Q: The target is a nucleotide-binding protein, and the sequence here may be only one of its domains.
Target sequence: MKFYKAGEIPEIPHMYFIYGDGGTGKTSLLKQFNGKKIIYSFDMSTNPLRGQEDTDFRIFESSDAPNIQNLVSGFLGKDIKSNKYQVVCLDNISSLQNLVLENIDNASKDNRQNYQKLQLWFRSMAMFLRQSNITVYATAHQVDNGAGGLTGAGRYGADMNEKTFNAFTSVFDFVGRLYVQDNQRWINCDPESGNHGKNRIDDRKKFHAEELIEPKQEEKKEEGAA
Starting design, which serves as the first template: MHERELERLRRIIAALRRMEDTDNEEFREVLEEQLEEVEYPLERAENGEDDEETIRRDLRFYQNLLEFMATSDPFADFYDDDLLAAIRR

Predicted structure:
Amino acid sequence: MKFYKAGEIPEIPHMYFIYGDGGTGKTSLLKQFNGKKIIYSFDMSTNPLRGQEDTDFRIFESSDAPNIQNLVSGFLGKDIKSNKYQVVCLDNISSLQNLVLENIDNASKDNRQNYQKLQLWFRSMAMFLRQSNITVYATAHQVDNGAGGLTGAGRYGADMNEKTFNAFTSVFDFVGRLYVQDNQRWINCDPESGNHGKNRIDDRKKFHAEELIEPKQEEKKEEGAA
Amino acid sequence: MHERELERLRRIIAALRRMEDTDNEEFREVLEEQLEEVEYPLERAENGEDDEETIRRDLRFYQNLLEFMATSDPFADFYDDDLLAAIRR
């Protein structure tokens, strides 16, 4: 237990979770974050950040799958302890979940037990990241649940087992949906707009994707009112 | 008080050394690097050159890391009840 007097609570790095369809530019939002970045890539997709000097990559391949939990936890420990990085990116959690689940499924024939193990591991990873005081940017694919999810946070969500998503994002400060509408990229974090969403950072519900880290300022007000 | 924290750090080092007995060369190499990072502050402390804040920070970090690692399916065989109890104290 740590105790802080009023006004002495340190600011902590935020943890962001962004989900959306392929081609919406989830990975490119990382350009808005300050500092040196390490990307853990689990889907072997073309990386739009190729050539960025402030960005290192760990690309996981099919041959890594049998050891994926060990390699992820080991490298997260190494990279965070090095103090070299200000941002850890997990691209994408949907692909990572599938790799982990494949290994768990081989260990047990009881699917309920397998999903409980999956939830525990993802919760423990998120807790470790939160306790490490580092900015985290995690991405996932989107699922559209259709008409059955039109009210509340049910229609759009991350392409993940729902309990695993809840366990992983429980300590995240921001959960938002990235999408394209009218040739603009939007982020919606409003749980009442048919999205899974959360914003503990500020009061925004929907905003242009380029404003994720730096909100657009209001017009400067005139000081000459005096 | 400080000696109790040093003993916990020694147990963390012992846990990391057990994990080095793995068939995965890439994971073993990562663990060897972690061992170097945790052994250096312990050596300094044993020689009277300790920084209590550094020791407590490393304790907290590696305890958190090992608790996370212990939820992995491949690690169930490395983490017996005695080791888990020692890490959590």
């Amino acid at each position: 237990m740590k105790f802080y007097k009023a006004g002495e609570i340190p600011e902590i790095p935020h943890m962001y979770f962004i989900y959306g369809d392929g081609g919406t530019g989830k990975t490119s939002l990382l350009k808005q974050f300050n500092g040196k970045k390490i990307i853990y890539s689990f889907d072997m997709s073309t990386n739009p950040l190729r050539g960025q000097e402030d960005t290192d990559f760990r690309i996981f391949e099919s041959s890594d799958a049998p050891n994926i939990q060990n390699l992820v936890s080991g490298f997260l420990g190494k990279d965070i302890k090095s103090n070299k990085y200000q941002v850890v990116c997990l691209d994408n959690i949907s692909s990572l979940q599938n790799l982990v689940l494949e290994n768990i499924d081989n260990a047990s024939k009881d699917n309920r037990q397998n999903y409980q193990k999956l939830q525990l591991w993802f919760r423990s990873m998120a807790m470790f990241l939160r306790q490490s005081n580092i900015t985290v940017y995690a991405t996932a694919h989107q699922v559209d649940n259709g008409a059955g999810g039109l009210t509340g946070a049910g229609r759009y969500g991350a392409d993940m087992n729902e309990k695993t998503f809840n366990a992983f994002t429980s300590v995240f400060d921001f959960v938002g949906r990235l999408y394209v509408q009218d040739n603009q990229r939007w982020i919606n974090c409003d749980p009442e707009s048919g999205n899974h969403g959360k914003n503990r950072i500020d009061d925004r519900k929907k905003f242009h994707a380029e404003e994720l880290i730096e909100p657009k300022q209001e017009e400067k007000k005139e000081e000459g009112a005096a | 008080m400080h000696e109790r924290e040093l003993e916990r750090l020694r147990r963390i080092i012992a846990a990391l050394r057990r994990m080095e007995d793995t068939d995965n060369e890439e994971f073993r190499e990562v663990l060897e690097e972690q061992l170097e990072e945790v052994e250096y502050p312990l050596e300094r402390a044993e020689n009277g050159e300790d920084d209590e804040e550094t020791i407590r920070r490393d304790l907290r970090f590696y305890q958190n890391l090992l608790e996370f690692m212990a939820t992995s399916d491949p690690f169930a065989d490395f983490y017996d009840d005695d080791l888990l109890a020692a890490i959590r104290r």
All structures here are computer models, and every verdict on binding is a prediction from a modelled interface, not a measurement. I need a binder at least as good as the template, meaning the best design so far. Take a design with two replacements, Phe27 to Tyr and Met69 to Ile. Binder Phe27, on the second helix, rests against target Asn70, and binder Met69, on the third, lies against target Ser73. Does it clear that bar?

A: No, it is predicted to fall far short, so the template stays as it is. Tyr27 still reaches Asn70, but Ile69 only grazes Ser73. Elsewhere, binder Asn24 loses target Asn67, and binder Asp73 loses its salt bridge with target Lys117. The shorter reach of isoleucine may contribute, but the pair can't be separated.

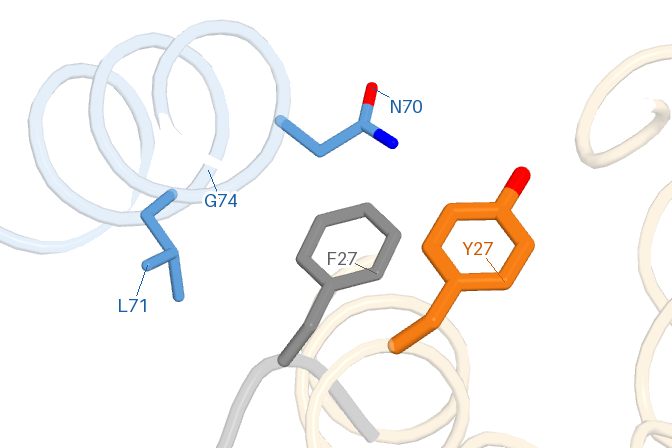
Phe27 to Tyr, with the old side chain in gray, the new one in orange and target residues Asn70, Leu71 and Gly74 in blue. The close-ups each come from a single predicted structure, whose polar contacts are dashed; the text goes by what most predictions agree on, which may be fewer bonds.

Q: Does replacing Phe61 with Leu and Tyr62 with Phe give the target a stronger partner than the template? Both sit on the binder's third helix. Phe61 lies among target Gly77, Ile80, Lys81 and Phe128, while Tyr62 rests against Lys81.

A: No, a much weaker one, by prediction. Leu61 keeps only a light touch on Phe128 and Ser132, and Phe62 only a light touch on Lys81. Binder Met69 also loses Ser73. Leucine is smaller than phenylalanine and has no aromatic ring, so it probably fills this pocket less well, though the share owed to each replacement is unknown.

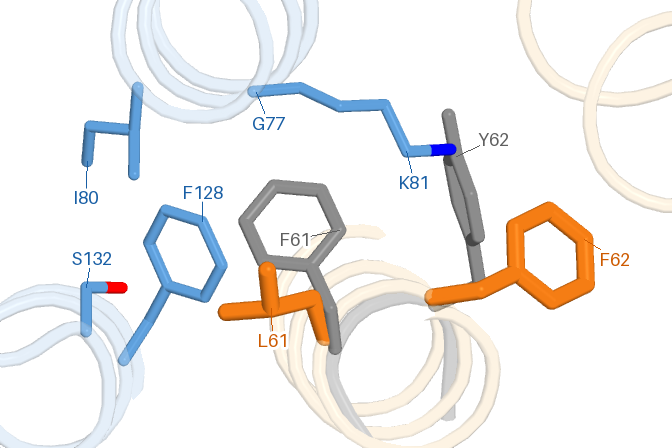
Phe61 to Leu and Tyr62 to Phe, shown with target residues Gly77, Ile80, Lys81, Phe128 and Ser132.

Q: Predict the direction in which Phe68 to His shifts affinity. In the template, this third-helix phenylalanine sits among target Ser73, Trp121, Ser124, Met125 and Phe128.

A: Downward, and by a large margin: predicted affinity drops. The model doesn't settle on a reliable placement for this design, so no new contacts can be read from it. Histidine is more polar than phenylalanine, which likely suits these largely hydrophobic and aromatic neighbours poorly.

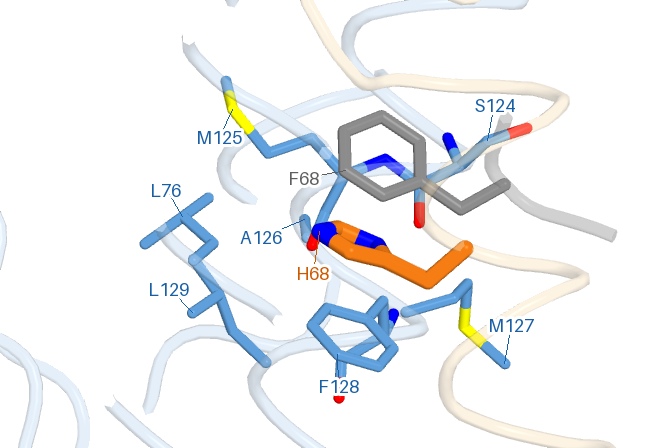
Phe68 to His, with the variant laid onto the earlier design's pose, near target residues including Ser124, Met125 and Phe128.

Q: Next, a design with Thr71 to Phe and Phe75 to Met, both on the third helix. Thr71 touches target Leu120, Trp121 and Ser124, and Phe75 touches Asn70. Is it at least as good as the template?

A: Yes, it is predicted to be about equal, but it brings no gain, so Thr71 and Phe75 stay. Phe71 keeps only Ser124, while Met75 moves to target Ala107. Binder Asp73 loses both its salt bridge with Lys117 and its backbone hydrogen bond to Gln69. The contacts alone don't show why the result holds level.

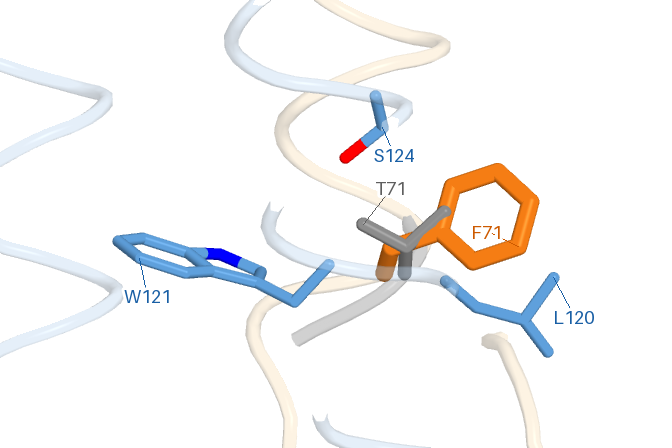
Thr71 to Phe, shown with target residues Leu120, Trp121 and Ser124.

Q: Would Asp73 to Leu make a stronger partner for the target? Asp73, near the end of the third helix, forms a salt bridge with target Lys117, and its backbone hydrogen-bonds to Gln69.

A: Yes, a stronger partner is predicted, and Leu73 is carried forward into the template. The surprise is that Leu73 makes no steady contact with the target, so the gain comes despite the loss of a charge pair and a hydrogen bond. The listed contacts don't explain it.

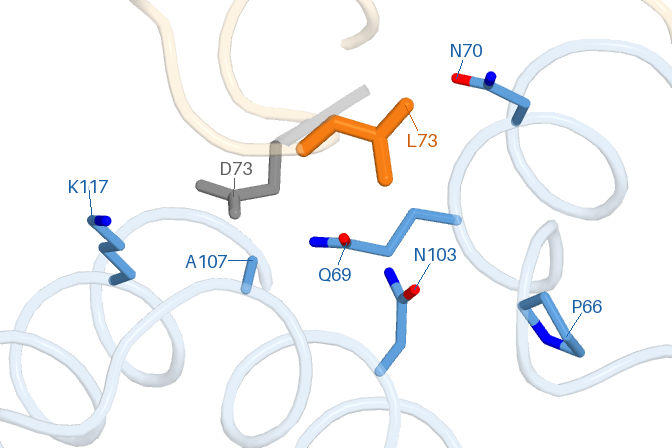
Asp73 to Leu, shown with target residues including Gln69, Asn70, Ala107 and Lys117.

Q: With Leu73 now in the template and making no steady contact, which way does Leu73 to Phe shift affinity?

A: Downward; a large drop is predicted, and Leu73 stays. Phe73 does gain contacts: its side chain lies against target Ala107, and its backbone hydrogen-bonds to Gln69. More contact is evidently not enough here. The larger aromatic ring may simply be too bulky where leucine is tolerated.

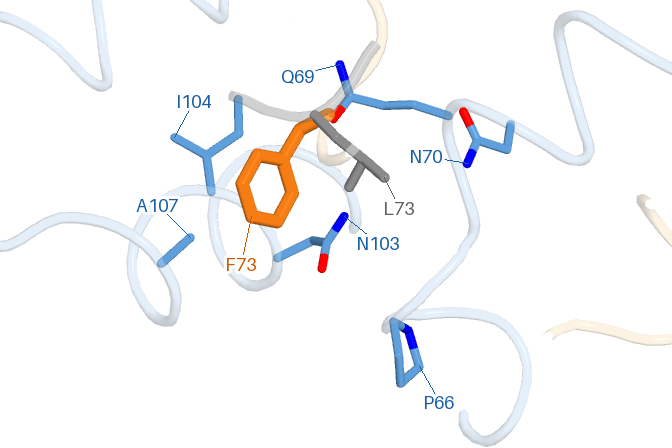
Leu73 to Phe, shown with target residues including Gln69, Asn70, Ile104 and Ala107.

Q: Asn24 sits in a binder loop and rests against target Asn67. Does the design with Asn24 to Lys match the template or better it?

A: Neither; it is predicted to be far worse, so Asn24 stays. Lys24 makes no steady contact with the target. A small polar side chain gives way to a long charged one, and the likely cost is the lost contact with Asn67.

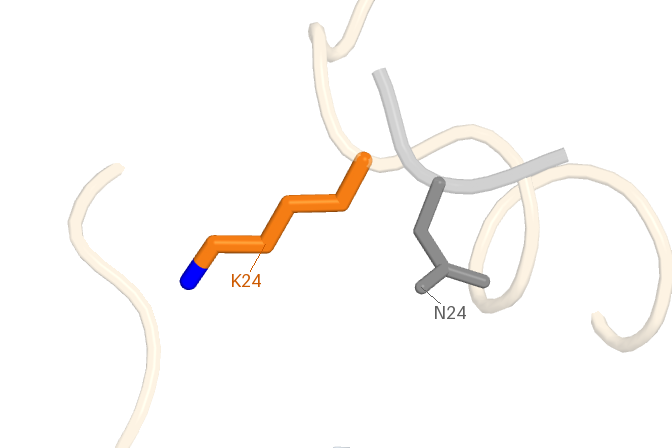
Asn24 to Lys, with the old binder laid onto the new pose and no target residue close enough to be drawn.

Q: Is the target predicted to get a stronger partner from Gln34 to Tyr? Gln34, on the second helix, has only slight contact with target Gly77 and Lys78.

A: No, an equivalent one, so Gln34 stays. Tyr34 looks busier: it lies against Gly77 and Lys78, and its side chain hydrogen-bonds to the backbone of Gly74 and Lys78. Meanwhile binder Phe61 loses Ile80 and binder Leu65 loses Gly77. The new contacts are probably offset by those losses.

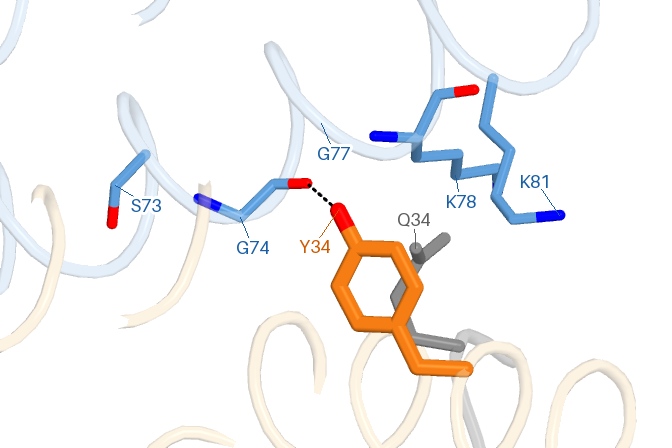
Gln34 to Tyr, shown with target residues including Gly74, Gly77 and Lys78.

Q: Predict the direction for a design with Ala14 to Asp and Leu84 to Glu. Ala14 is on the first helix and Leu84 on the fourth, and neither has steady contact with the target.

A: Upward; affinity is predicted to rise, and both Asp14 and Glu84 join Leu73 in the template. Neither new side chain touches the target. Other binder residues gain contacts instead: Phe27 with Leu71, Pro74 with Lys117, and Phe75 with Gln69. Any benefit is therefore indirect, and how the two replacements share it is unknown.

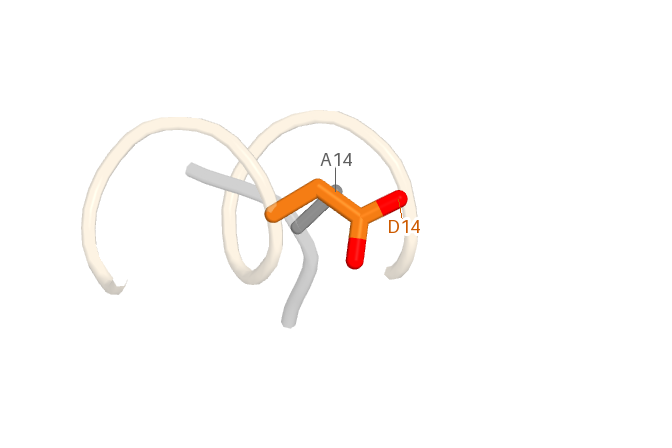
Ala14 to Asp, with the old binder laid onto the new pose and no target residue close enough to be drawn.

Q: Thr71 still touches target Leu120, Trp121 and Ser124 in this updated template. Does Thr71 to Ile clear the bar?

A: No, it is predicted to be worse, so Thr71 stays. Ile71 keeps Leu120 but loses Trp121 and Ser124. Binder Met69 gains Gly74, and Ser72 gains a hydrogen bond to Ser73, yet the recent contacts of Phe27, Pro74 and Phe75 with Leu71, Lys117 and Gln69 disappear. Isoleucine also lacks threonine's hydroxyl, which may matter beside Ser124.

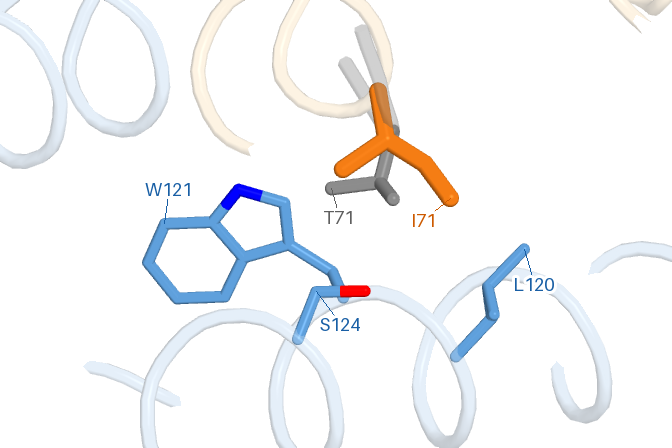
Thr71 to Ile, shown with target residues Leu120, Trp121 and Ser124.

Q: What about Phe27 to Tyr together with Ala76 to Glu: a stronger partner or a weaker one? Phe27 now touches target Asn70 and Leu71, while Ala76, in a loop, has no steady contact.

A: A much weaker one, by prediction. Tyr27 gains Asn67 and a hydrogen bond to Asn70 but loses Leu71, and Glu76 makes no steady contact. Pro74 and Phe75 also lose Lys117 and Gln69. Tyrosine's added polarity may fit poorly beside Leu71, but Glu76 could equally be involved.

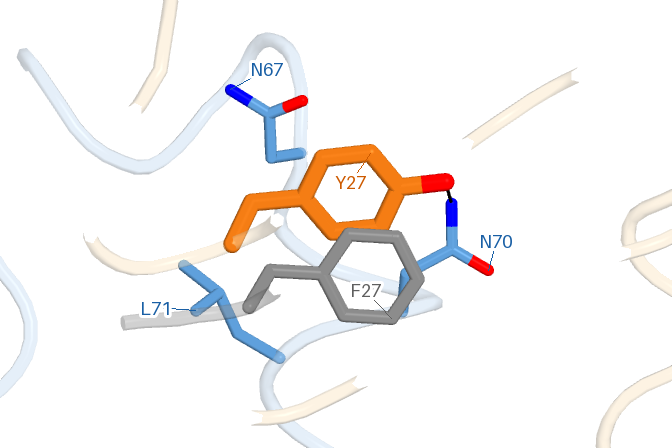
Phe27 to Tyr, shown with target residues Asn67, Asn70 and Leu71.

Q: Which way does Phe68 to Met move affinity, given that Phe68 touches target Ser73, Trp121, Ser124, Met125 and Phe128?

A: Downward again, with a large predicted drop. Met68 keeps every one of those neighbours except Trp121, and binder Asn64 even gains a hydrogen bond to Gln131. Methionine is hydrophobic but not aromatic, so the missing ring beside Trp121 is a plausible reason.

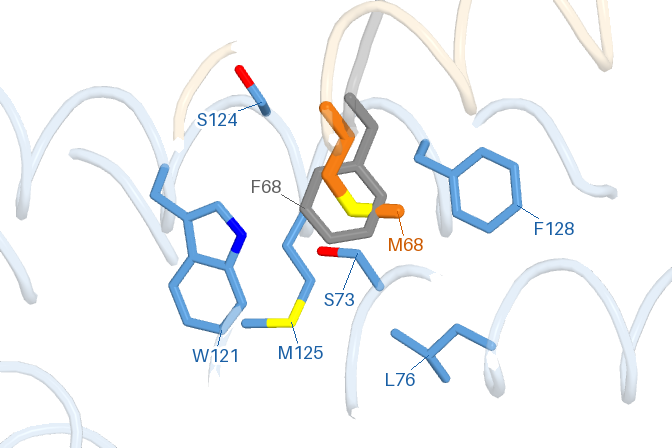
Phe68 to Met, shown with target residues including Ser73, Trp121, Ser124, Met125 and Phe128.

Q: Consider Met69 to Ile with Ala76 to Glu. Met69 now only skims target Ser73 and Gly74, and Ala76 has no steady contact. Is this at least the template's equal?

A: No, it is predicted to fall far short. Ile69 skims Ser73 alone, and Glu76 comes lightly against Ala107. Leu73 gains a backbone hydrogen bond to Lys117 and Phe75 gains Gln113, but Phe27 loses Leu71, Asn64 loses Phe128 and Pro74 loses Lys117. The blame can't be assigned to either replacement.

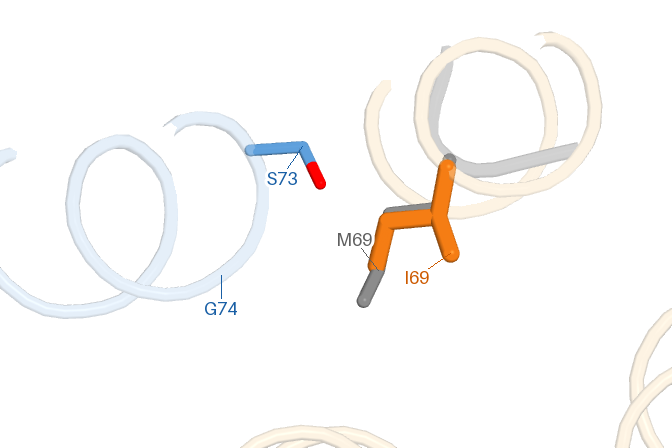
Met69 to Ile, shown with target residues Ser73 and Gly74.

Q: Asp80 lies in a binder loop without steady target contact. Does Asp80 to Ile yield a stronger partner?

A: No, a far weaker one is predicted, so Asp80 stays. Ile80 settles against target Lys117, while Phe27 loses Leu71, Thr71 loses Leu120 and Pro74 loses Lys117. An uncharged, hydrophobic side chain is probably a poor match for a lysine's charge.

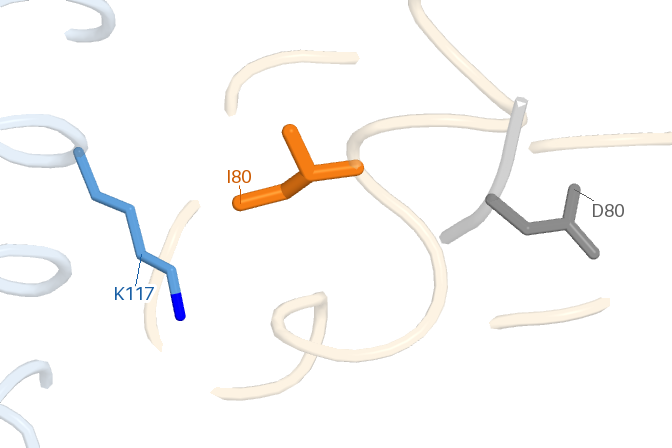
Asp80 to Ile, with the old binder laid onto the new pose, near target residue Lys117.

Q: Predict the shift for Asn24 to Lys combined with Ala76 to Glu, where Asn24 touches target Asn67 and Ala76 has no steady contact.

A: Downward; affinity is predicted to fall sharply. Lys24 only brushes Pro66 and Asn67, and Glu76 only brushes Ala107. Phe27, Pro74 and Phe75 lose Leu71, Lys117 and Gln69. Lysine again seems a poor substitute for the compact asparagine, though Glu76's part is unclear.

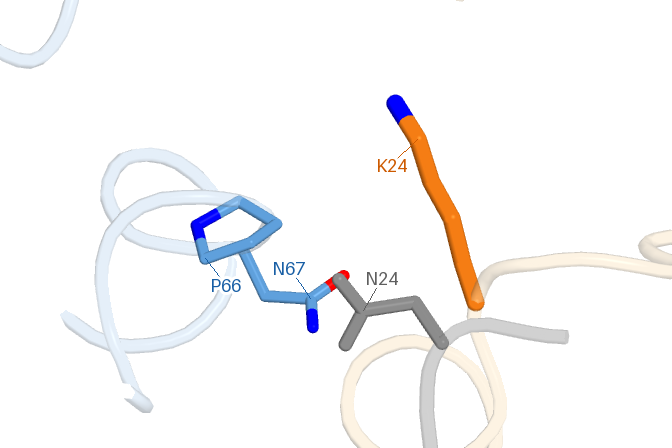
Asn24 to Lys, with the old binder laid onto the new pose, near target residues Pro66 and Asn67.

Q: Does a design with Phe27 to Tyr and Val30 to Phe hold up against the template? Both are on the second helix. Phe27 touches target Asn70 and Leu71, and Val30 touches Gly74, Phe75 and Lys78.

A: No, it is predicted to be far worse. Tyr27 keeps its contacts and adds Asn67 and a hydrogen bond to Asn70. Phe30 gains Leu71 but loses Lys78. Binder Glu33 loses its salt bridge with Lys78, and Asn24 loses Asn67. The bulkier Phe30 may disturb its surroundings, but the pair leaves that open.

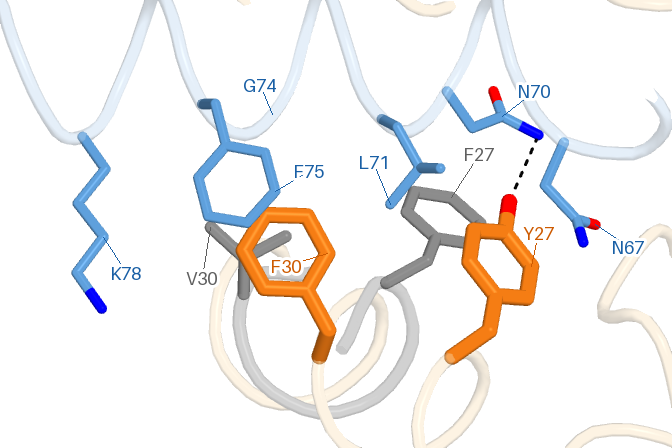
Phe27 to Tyr and Val30 to Phe, shown with target residues including Asn70, Leu71, Gly74, Phe75 and Lys78.

Q: Which design is the best overall?

A: The template carrying Asp73 to Leu, Ala14 to Asp and Leu84 to Glu. It is predicted to be far better than the starting design.
Final design: MHERELERLRRIIDALRRMEDTDNEEFREVLEEQLEEVEYPLERAENGEDDEETIRRDLRFYQNLLEFMATSLPFADFYDDDLEAAIRR

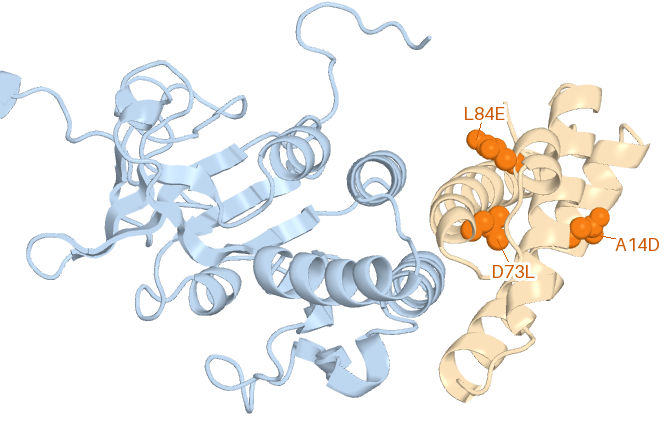
The whole final complex, with the target in pale blue, the binder in pale orange and the side chains that differ from the start as orange spheres.

Q: What does this target want from a binder?

A: The predictions favor an aromatic anchor on the third helix. Phe68 is the clearest case: it sits among Ser73, Trp121, Ser124, Met125 and Phe128, and both His and Met are predicted to be much worse there. Phe61 and Tyr62, near Lys81, also look worth keeping, though they were only changed together.

Around that anchor, the predictions favor compact side chains. Asn24 suits Asn67 better than Lys does. Thr71 beats Ile, while Phe there, paired with Met75, merely breaks even. At position 73, Leu is favored over both Asp and Phe, so neither a charge pair with Lys117 nor extra contact guarantees a gain.

Some lessons are less certain. Tyr27, Ile69 and Glu76 appear only in designs predicted to be far worse, but always with another replacement, so keeping Phe27, Met69 and Ala76 is the cautious choice. Glu33 and Asp58 form modelled salt bridges with Lys78 and Lys81, and seem sensible to keep, but no replacement tests them directly.

Away from the interface, acidic Asp14 and Glu84 are favored as a pair, and Asp80 is favored over Ile. What to avoid, on these predictions, is a polar or non-aromatic side chain at position 68, a long charged one at 24, a bulky ring at 73, and the assumption that more contacts mean tighter binding.